# Editing a minibinder against a helix-turn-helix regulator

The target is a helix-turn-helix transcriptional regulator from Bacillales, possibly just one domain of it. The binder is a helical, 92-residue minibinder.

Target sequence: MLGTRLKALRIKKNLTQKQLAEKINVTNVSVSGYESGNRTPDTDTLQLIADFFEVSTDYLLGRSNHPQLTAEKDLEVDAEVDELMKILEAMPLEERKEMEARILAYAQGLADAKKRK

Starting binder: SSRVVDRFLRLRSLRSLIRYVARSILRNPKAIDSGLASLAALRVALRAGPGDPVAMARLDAAIARFFEVMLAIEAAGELSPDDDEEDEDDDQ

In silico complex, binder last:
Amino acid sequence: MLGTRLKALRIKKNLTQKQLAEKINVTNVSVSGYESGNRTPDTDTLQLIADFFEVSTDYLLGRSNHPQLTAEKDLEVDAEVDELMKILEAMPLEERKEMEARILAYAQGLADAKKRK
Amino acid sequence: SSRVVDRFLRLRSLRSLIRYVARSILRNPKAIDSGLASLAALRVALRAGPGDPVAMARLDAAIARFFEVMLAIEAAGELSPDDDEEDEDDDQ
């Protein structure tokens, strides 16, 4: 997980492995190893990577799917979403369709209002 | 243009829409309290279900508040770059 996320972050900033290595004070061989999964950065290097890219260490380690959320907050998002979906799923189908349509219609109305610009 | 509104149009499922808004709320320390209040209000209104005109008006208000938190985050310039530019091939 770390290797693929690190490579994506590096490419997004338009950096070579050597340029990234200079920014986080390691060798290009180390960066290549991190991205391939052949090496694991130590705690200090992981923190430097997280700081440089402005992401959480939990994101780098695959504990969170959102770059700036801790694993705890990412789980809280999922729990809130699940709770709302359970309420809708407990409704009779006709009522569920009406509620879902109301929510989706609001989002469409916002899009229609913005088209005037 | 509004990147929030563009994202609403691309997200085809209600689950994805709710997740997008909830993540943006919980990421933003300034929006967390009002955002959690908007989620709670939506939950209460959905539990009441379809009913008399007062219940439906409260549902519409809760829906509006929930999405408007996201628009307020965008208007304040507080959207994450990841919210704007992530690859979106499935649920986040």
């Amino acid at each position: 997980m770390l290797g693929t996320r690190l490579k994506a972050l590096r490419i997004k900033k338009n950096l070579t492995q050597k340029q990234l290595a200079e920014k986080i004070n390691v060798t290009n061989v180390s960066v290549s190893g991190y991205e391939s999964g052949n090496r694991t950065p130590d705690t200090d290097t992981l923190q430097l990577i997280a700081d440089f890219f402005e992401v959480s260490t939990d994101y780098l380690l695959g504990r969170s799917n959102h770059p700036q959320l801790t694993a705890e907050k990412d789980l809280e998002v999922d729990a809130e979403v699940d709770e709302l979906m359970k309420i809708l799923e407990a409704m009779p189908l006709e009522e569920r369709k009406e509620m879902e349509a109301r929510i989706l219609a609001y989002a469409q109305g916002l899009a229609d209002a913005k088209k005037r610009k | 243009s509004s990147r929030v509104v563009d994202r609403f149009l691309r997200l085809r499922s209600l689950r994805s829409l709710i997740r997008y808004v909830a993540r943006s709320i919980l990421r933003n320390p300034k929006a967390i309290d009002s955002g959690l209040a908007s989620l709670a209000a939506l939950r209460v209104a959905l539990r009441a279900g379809p009913g008399d005109p007062v219940a439906m008006a409260r549902l519409d208000a809760a829906i509006a508040r929930f999405f408007e938190v996201m628009l307020a985050i965008e208007a304040a310039g507080e959207l994450s770059p990841d919210d704007d530019e992530e690859d979106e091939d499935d649920d986040q």

The site lies mainly on the target's C-terminal helices. It combines acidic residues, including Asp78, Glu80 and Glu83, with a largely hydrophobic surface running from Leu84 through Met99 to Leu110.

All structures and binding effects here are computed, not measured in a laboratory. Edited residues always belong to the binder, and the partners they touch belong to the target.

## Leu17 to Ser, Arg47 to Trp, Leu59 to Lys

Would this mutant bind better or worse than the starting design?

Prediction: Neither; about the same. Trp47 in helix 3 keeps touching target Ile87 but loses the salt bridge to Glu83, while Lys59 in helix 4 gains one to Glu95. Ser17 gives up a marginal contact, and the pose shifts. The gains and losses may cancel. The starting design remains the running best.

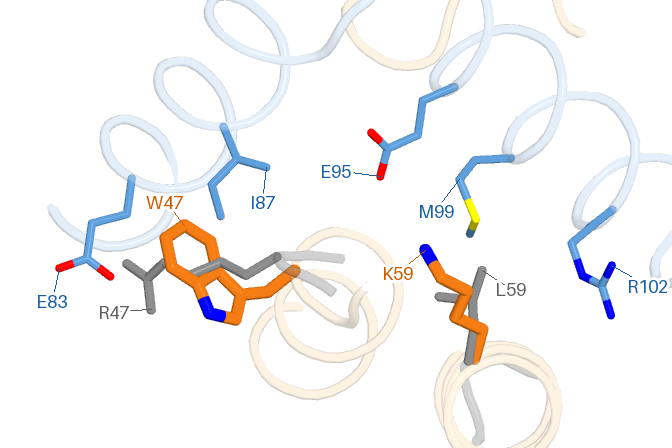
Leu59 to Lys and Arg47 to Trp, with old side chains gray, new ones orange, and target residues including Glu83, Ile87 and Glu95 blue. Dashes in these pictures mark polar contacts in a single prediction; the text goes by what most predictions agree on, which may be fewer bonds.

## Arg43 to Pro, Pro50 to Val, Phe67 to Leu

Do these edits bring stronger binding?

Prediction: No, binding weakens sharply, and the binder cannot be placed reliably. In the starting design, Arg43 pairs with target Glu80, Pro50 rests on Glu95 and Met99, and Phe67 meets Ile103, Tyr106 and Ala107. Proline may disrupt helix 3, though any of the edits could contribute.

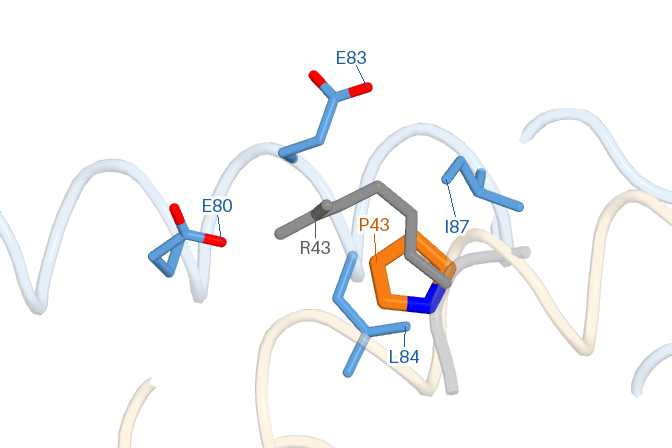
Arg43 to Pro, beside target Glu80, Leu84 and Ile87.

## Leu17 to Phe, Leu46 to Lys, Glu85 to Ser

Is binding preserved in this mutant?

Prediction: No, it is greatly reduced, with no trustworthy bound structure. Binder Leu17 and Glu85 only graze the target, whereas Leu46 sits against target Met99. A charge at that hydrophobic spot is the likeliest problem.

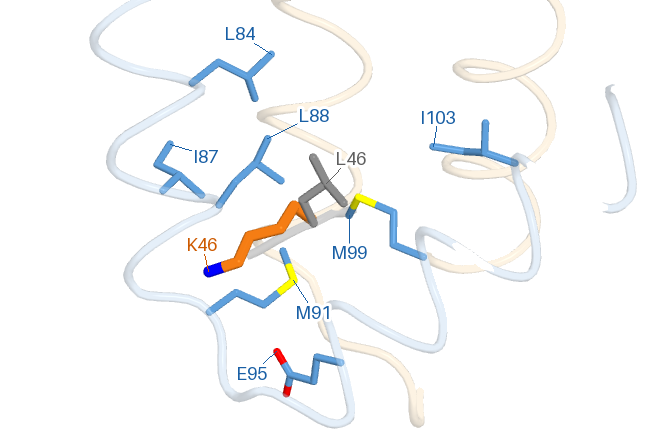
Leu46 to Lys, near target Leu88, Met91 and Met99.

## Arg43 to Ile, Glu86 to Trp

What does this pair do to binding?

Prediction: It weakens binding. Ile43 still touches target Glu80, Leu84 and Ile87 but cannot form arginine's salt bridge. Trp86, in the binder's tail, finds no lasting partner, so the lost charge pair is the more plausible cause.

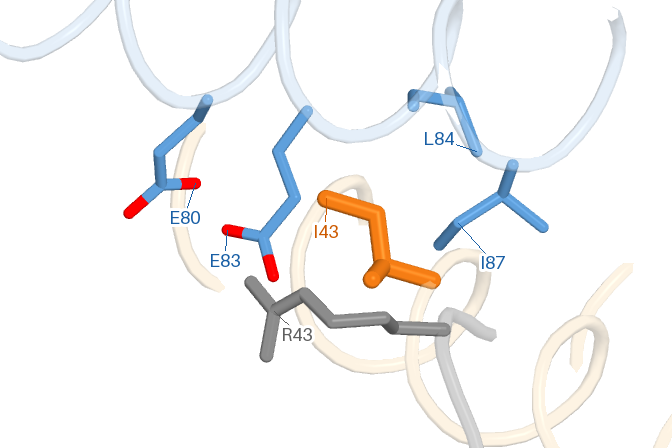
Arg43 to Ile, with target Glu80, Leu84 and Ile87.

## Arg43 to Phe, Phe67 to Tyr, Gln92 to Met

Does this mutant at least match the running best?

Prediction: No, it falls far short, and its placement is too uncertain to read contacts from. Phe43 cannot pair with the charge of target Glu80, and Tyr67 may bring a hydroxyl into the patch around Ile103. Binder Gln92 has no stable contact to lose.

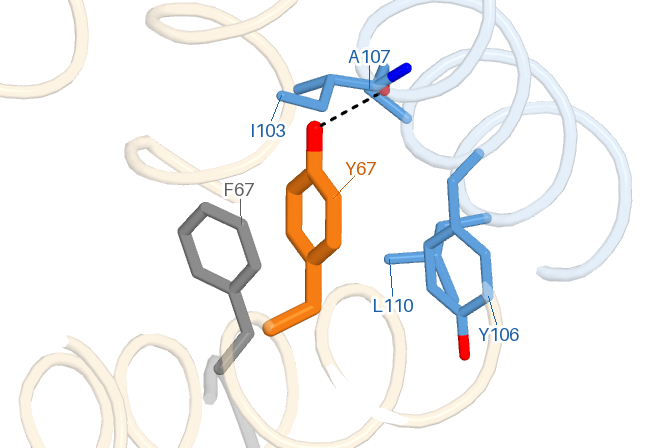
Phe67 to Tyr, near target Ile103, Tyr106 and Ala107.

## Phe8 to Ile, Leu26 to Arg

Are these edits bad news for binding?

Prediction: No, they are good news. In helix 2, Leu26 touches only target Val77. Arg26 keeps that contact, reaches His66 and Leu69, and forms salt bridges with Asp74 and Asp78. The pose shifts, and Ile8 in helix 1 loses phenylalanine's contact with target Leu110. The new charge pairs probably drive the gain, and both edits carry forward.

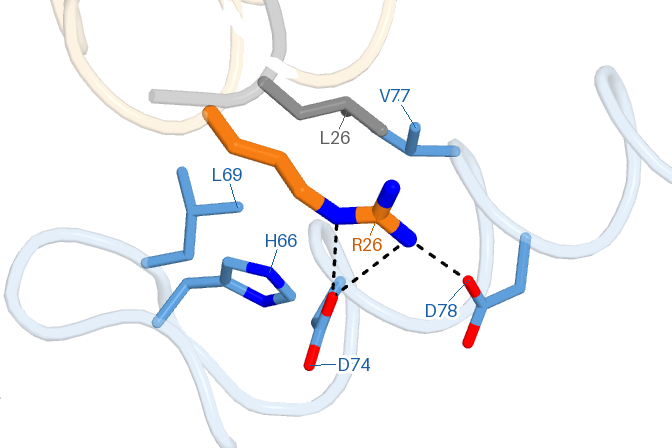
Leu26 to Arg near target His66, Asp74 and Asp78, with the old binder overlaid on the new pose.

## Leu46 to Phe, Asp60 to Gly, Ala64 to Ile

Would this mutant bind better or worse than the running best?

Prediction: Better. Phe46 keeps leucine's contacts with target Met91 and Met99 and adds the hydrophobic Leu84, Ile87 and Leu88. In helix 4, Gly60 gives up a salt bridge to target Arg102, while Ile64, like alanine, rests on Tyr106. No single edit can take the credit, and all three carry forward.

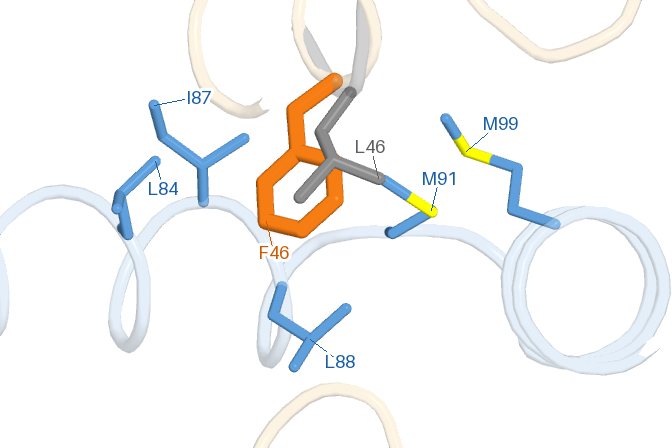
Leu46 to Phe, among target Leu84, Ile87, Leu88, Met91 and Met99.

## Ser13 to Asn, Arg26 to Lys

Does this pair strengthen binding?

Prediction: No, it roughly matches the running best, which stays unchanged. Lys26 loses contact with target His66 but preserves the salt bridges to Asp74 and Asp78, suggesting that positive charge is what counts. Loop residue 13 only brushes the target either way.

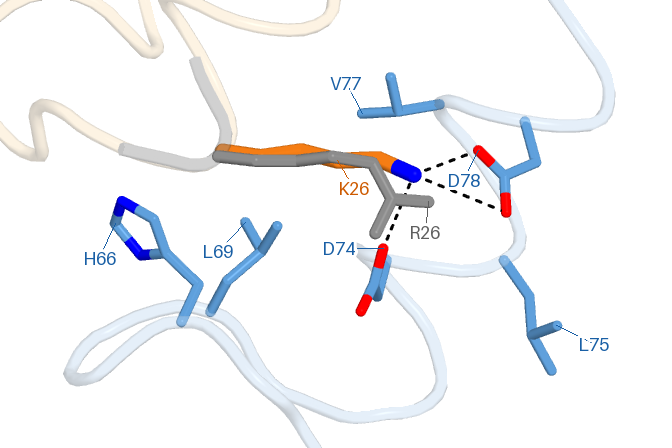
Arg26 to Lys, with target Asp74, Val77 and Asp78.

## Gly60 to Tyr

Is binding preserved with tyrosine here?

Prediction: Preserved and improved. Glycine hardly reaches target Tyr106, whereas Tyr60 lies against it, and binder Ile8 and Leu9 gain contacts with target Gln108. The ring probably buries more surface, and replacing glycine may also steady helix 4. This edit joins the running best.

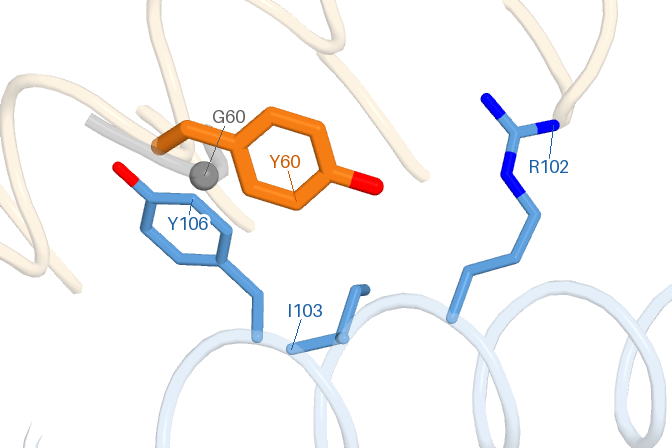
Gly60 to Tyr, beside target Arg102, Ile103 and Tyr106.

## Ala22 to Ile, Leu39 to Val, Arg43 to Ser

How do these edits affect binding?

Prediction: They weaken it. Ile22 fits more closely against target Val77 and Val81, but Val39 no longer reaches Leu84, and Ser43 loses the Glu80 salt bridge and most contact with Ile87. Shortening these helix 3 side chains seems to outweigh the added packing.

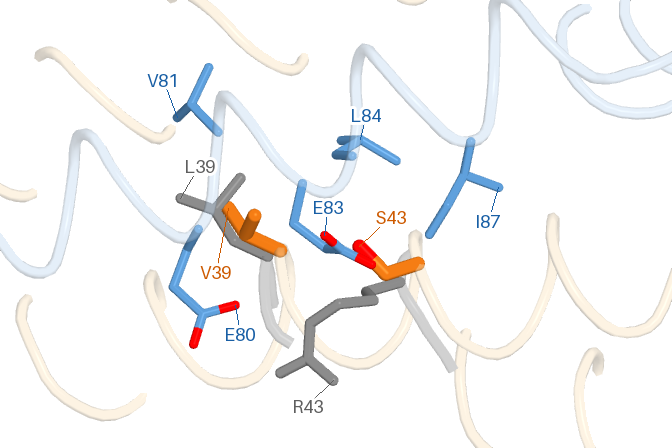
Arg43 to Ser and Leu39 to Val, near target Glu80, Leu84 and Ile87.

## Leu9 to Tyr, Ser13 to Tyr, Asp91 to Asn

Is this mutant at least as good as the running best?

Prediction: No, it falls short. Tyr9 trades target Gln108 and Ala111 for Leu104, and binder Ile8 loses its backbone hydrogen bond with Gln108. Positions 13 and 91 make little or no contact before or after, which points tentatively to disturbed helix 1 packing.

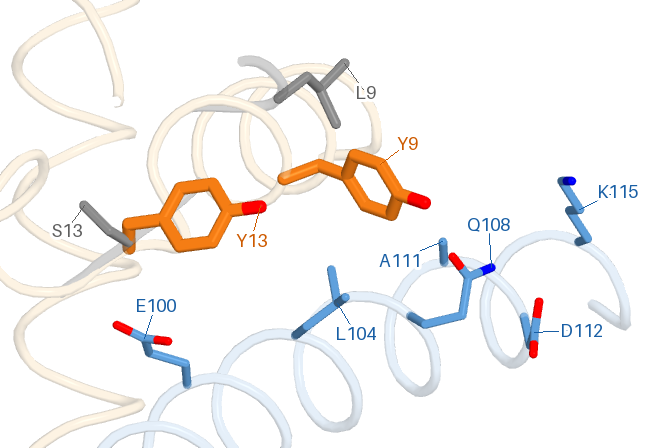
Leu9 to Tyr and Ser13 to Tyr, with target Glu100, Leu104, Gln108 and Ala111.

## Ile8 to Phe

Does restoring phenylalanine hurt binding?

Prediction: It neither hurts nor helps. Phe8 keeps target Ala107 but lets go of Gln108 and Ala111, apparently at little cost. This supports Arg26 as the source of the earlier joint gain. Ile8 stays.

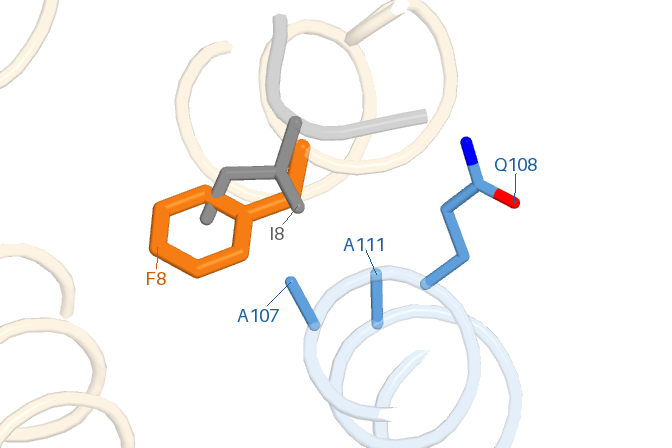
Ile8 to Phe, beside target Ala107, Gln108 and Ala111.

## Phe46 to Leu

With leucine restored, would this mutant bind the target more or less tightly than the running best?

Prediction: Neither; about the same. Leu46 loses target Leu84 but still covers Ile87, Leu88, Met91 and Met99, so this patch does not seem to need an aromatic ring. The running best keeps Phe46.

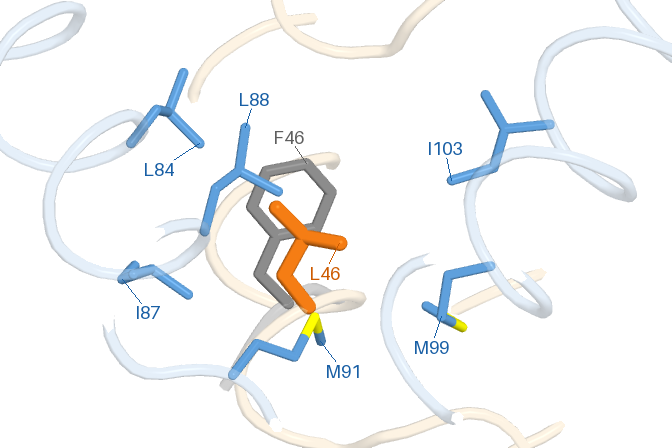
Phe46 to Leu, among target Leu84, Ile87, Leu88, Met91 and Met99.

## Leu14 to Lys, Phe46 to Met

Does this mutant bind more strongly?

Prediction: No, much more weakly. Lys14 in helix 2 loses target Ile103 and sets a charged side chain beside Leu88 and Met99. Met46 loses Leu84 and Met99. Since position 46 tolerates leucine, the lysine is the stronger suspect, although methionine may share the blame.

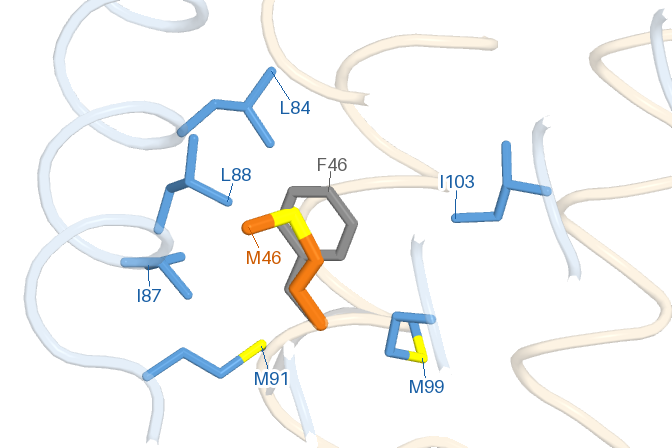
Phe46 to Met, with target Leu84, Leu88, Met91 and Met99.

## Ile8 to Phe, Pro29 to Arg, Ser38 to Leu

Does binding survive these edits?

Prediction: Yes, essentially unchanged. Phe8 again keeps only target Ala107. In helix 3, Arg29 touches target Gln68 as proline does, and position 38 has no regular partner either way. None of these edits is kept.

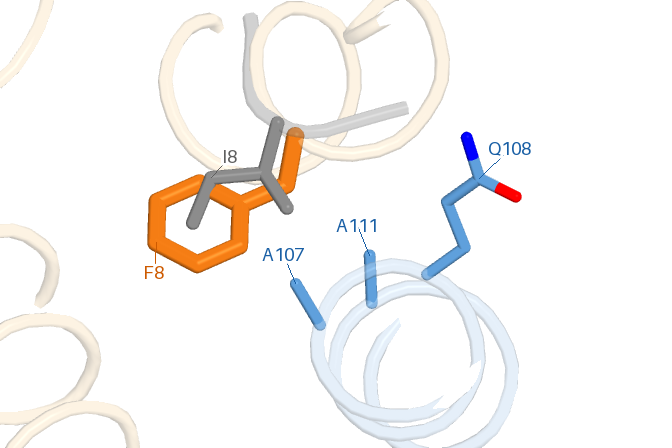
Ile8 to Phe, near target Ala107, Gln108 and Ala111.

## Ile64 to Ala

What does trimming this side chain do to binding?

Prediction: Nothing notable. Ala64 loses target Leu110 but still meets Tyr106, so the extra bulk appears dispensable. Ile64 remains in the running best.

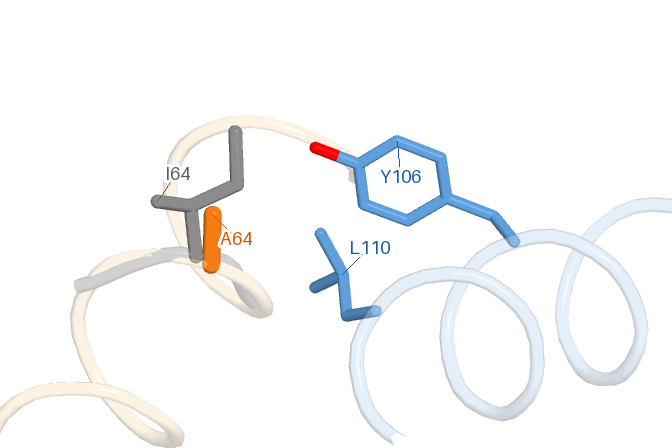
Ile64 to Ala, beside target Tyr106 and Leu110.

## The final design

The overall best is the mutant that introduces Tyr60, and it is predicted to bind far better than the starting design. Its net edits are Phe8 to Ile, Leu26 to Arg, Leu46 to Phe, Asp60 to Tyr and Ala64 to Ile, and its interface is modelled with confidence.

Final binder: SSRVVDRILRLRSLRSLIRYVARSIRRNPKAIDSGLASLAALRVAFRAGPGDPVAMARLYAAIIRFFEVMLAIEAAGELSPDDDEEDEDDDQ

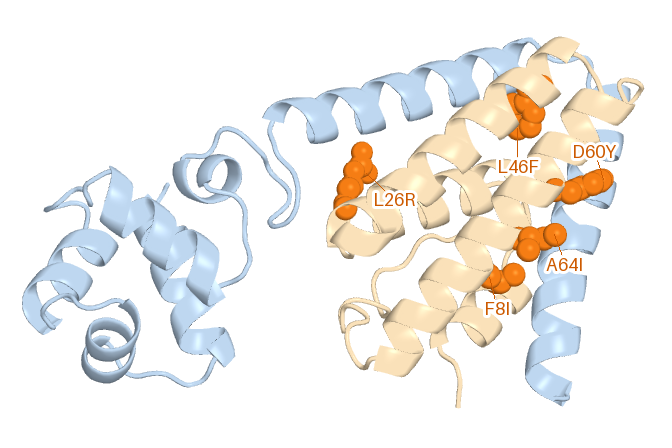
The final complex, with the target pale blue, the binder pale orange, and side chains that differ from the start as orange spheres.

## What this target wants from a binder

The predictions favor positive charges facing the target's acidic stretch: Arg or Lys at binder position 26, near Asp74 and Asp78, and Arg at 43, opposite Glu80. Every mutant replacing Arg43 fares worse, although each also carries other edits.

Elsewhere they favor hydrophobic packing. Binder Leu14 and either Phe or Leu at 46 cover the patch around target Leu88 and Met99. Binder Leu39 reaches target Leu84, and Leu9 meets Gln108 and Ala111. At binder position 60, tyrosine against target Tyr106 beats glycine, the only predicted gain traced to a single edit. Positions 8 and 64 are more forgiving, accepting Ile or Phe and Ile or Ala respectively.

With the caution that combined edits require, the predictions argue against lysine at binder positions 14 or 46, proline in the middle of helix 3, shorter side chains at 39 and 43, and tyrosine at 9.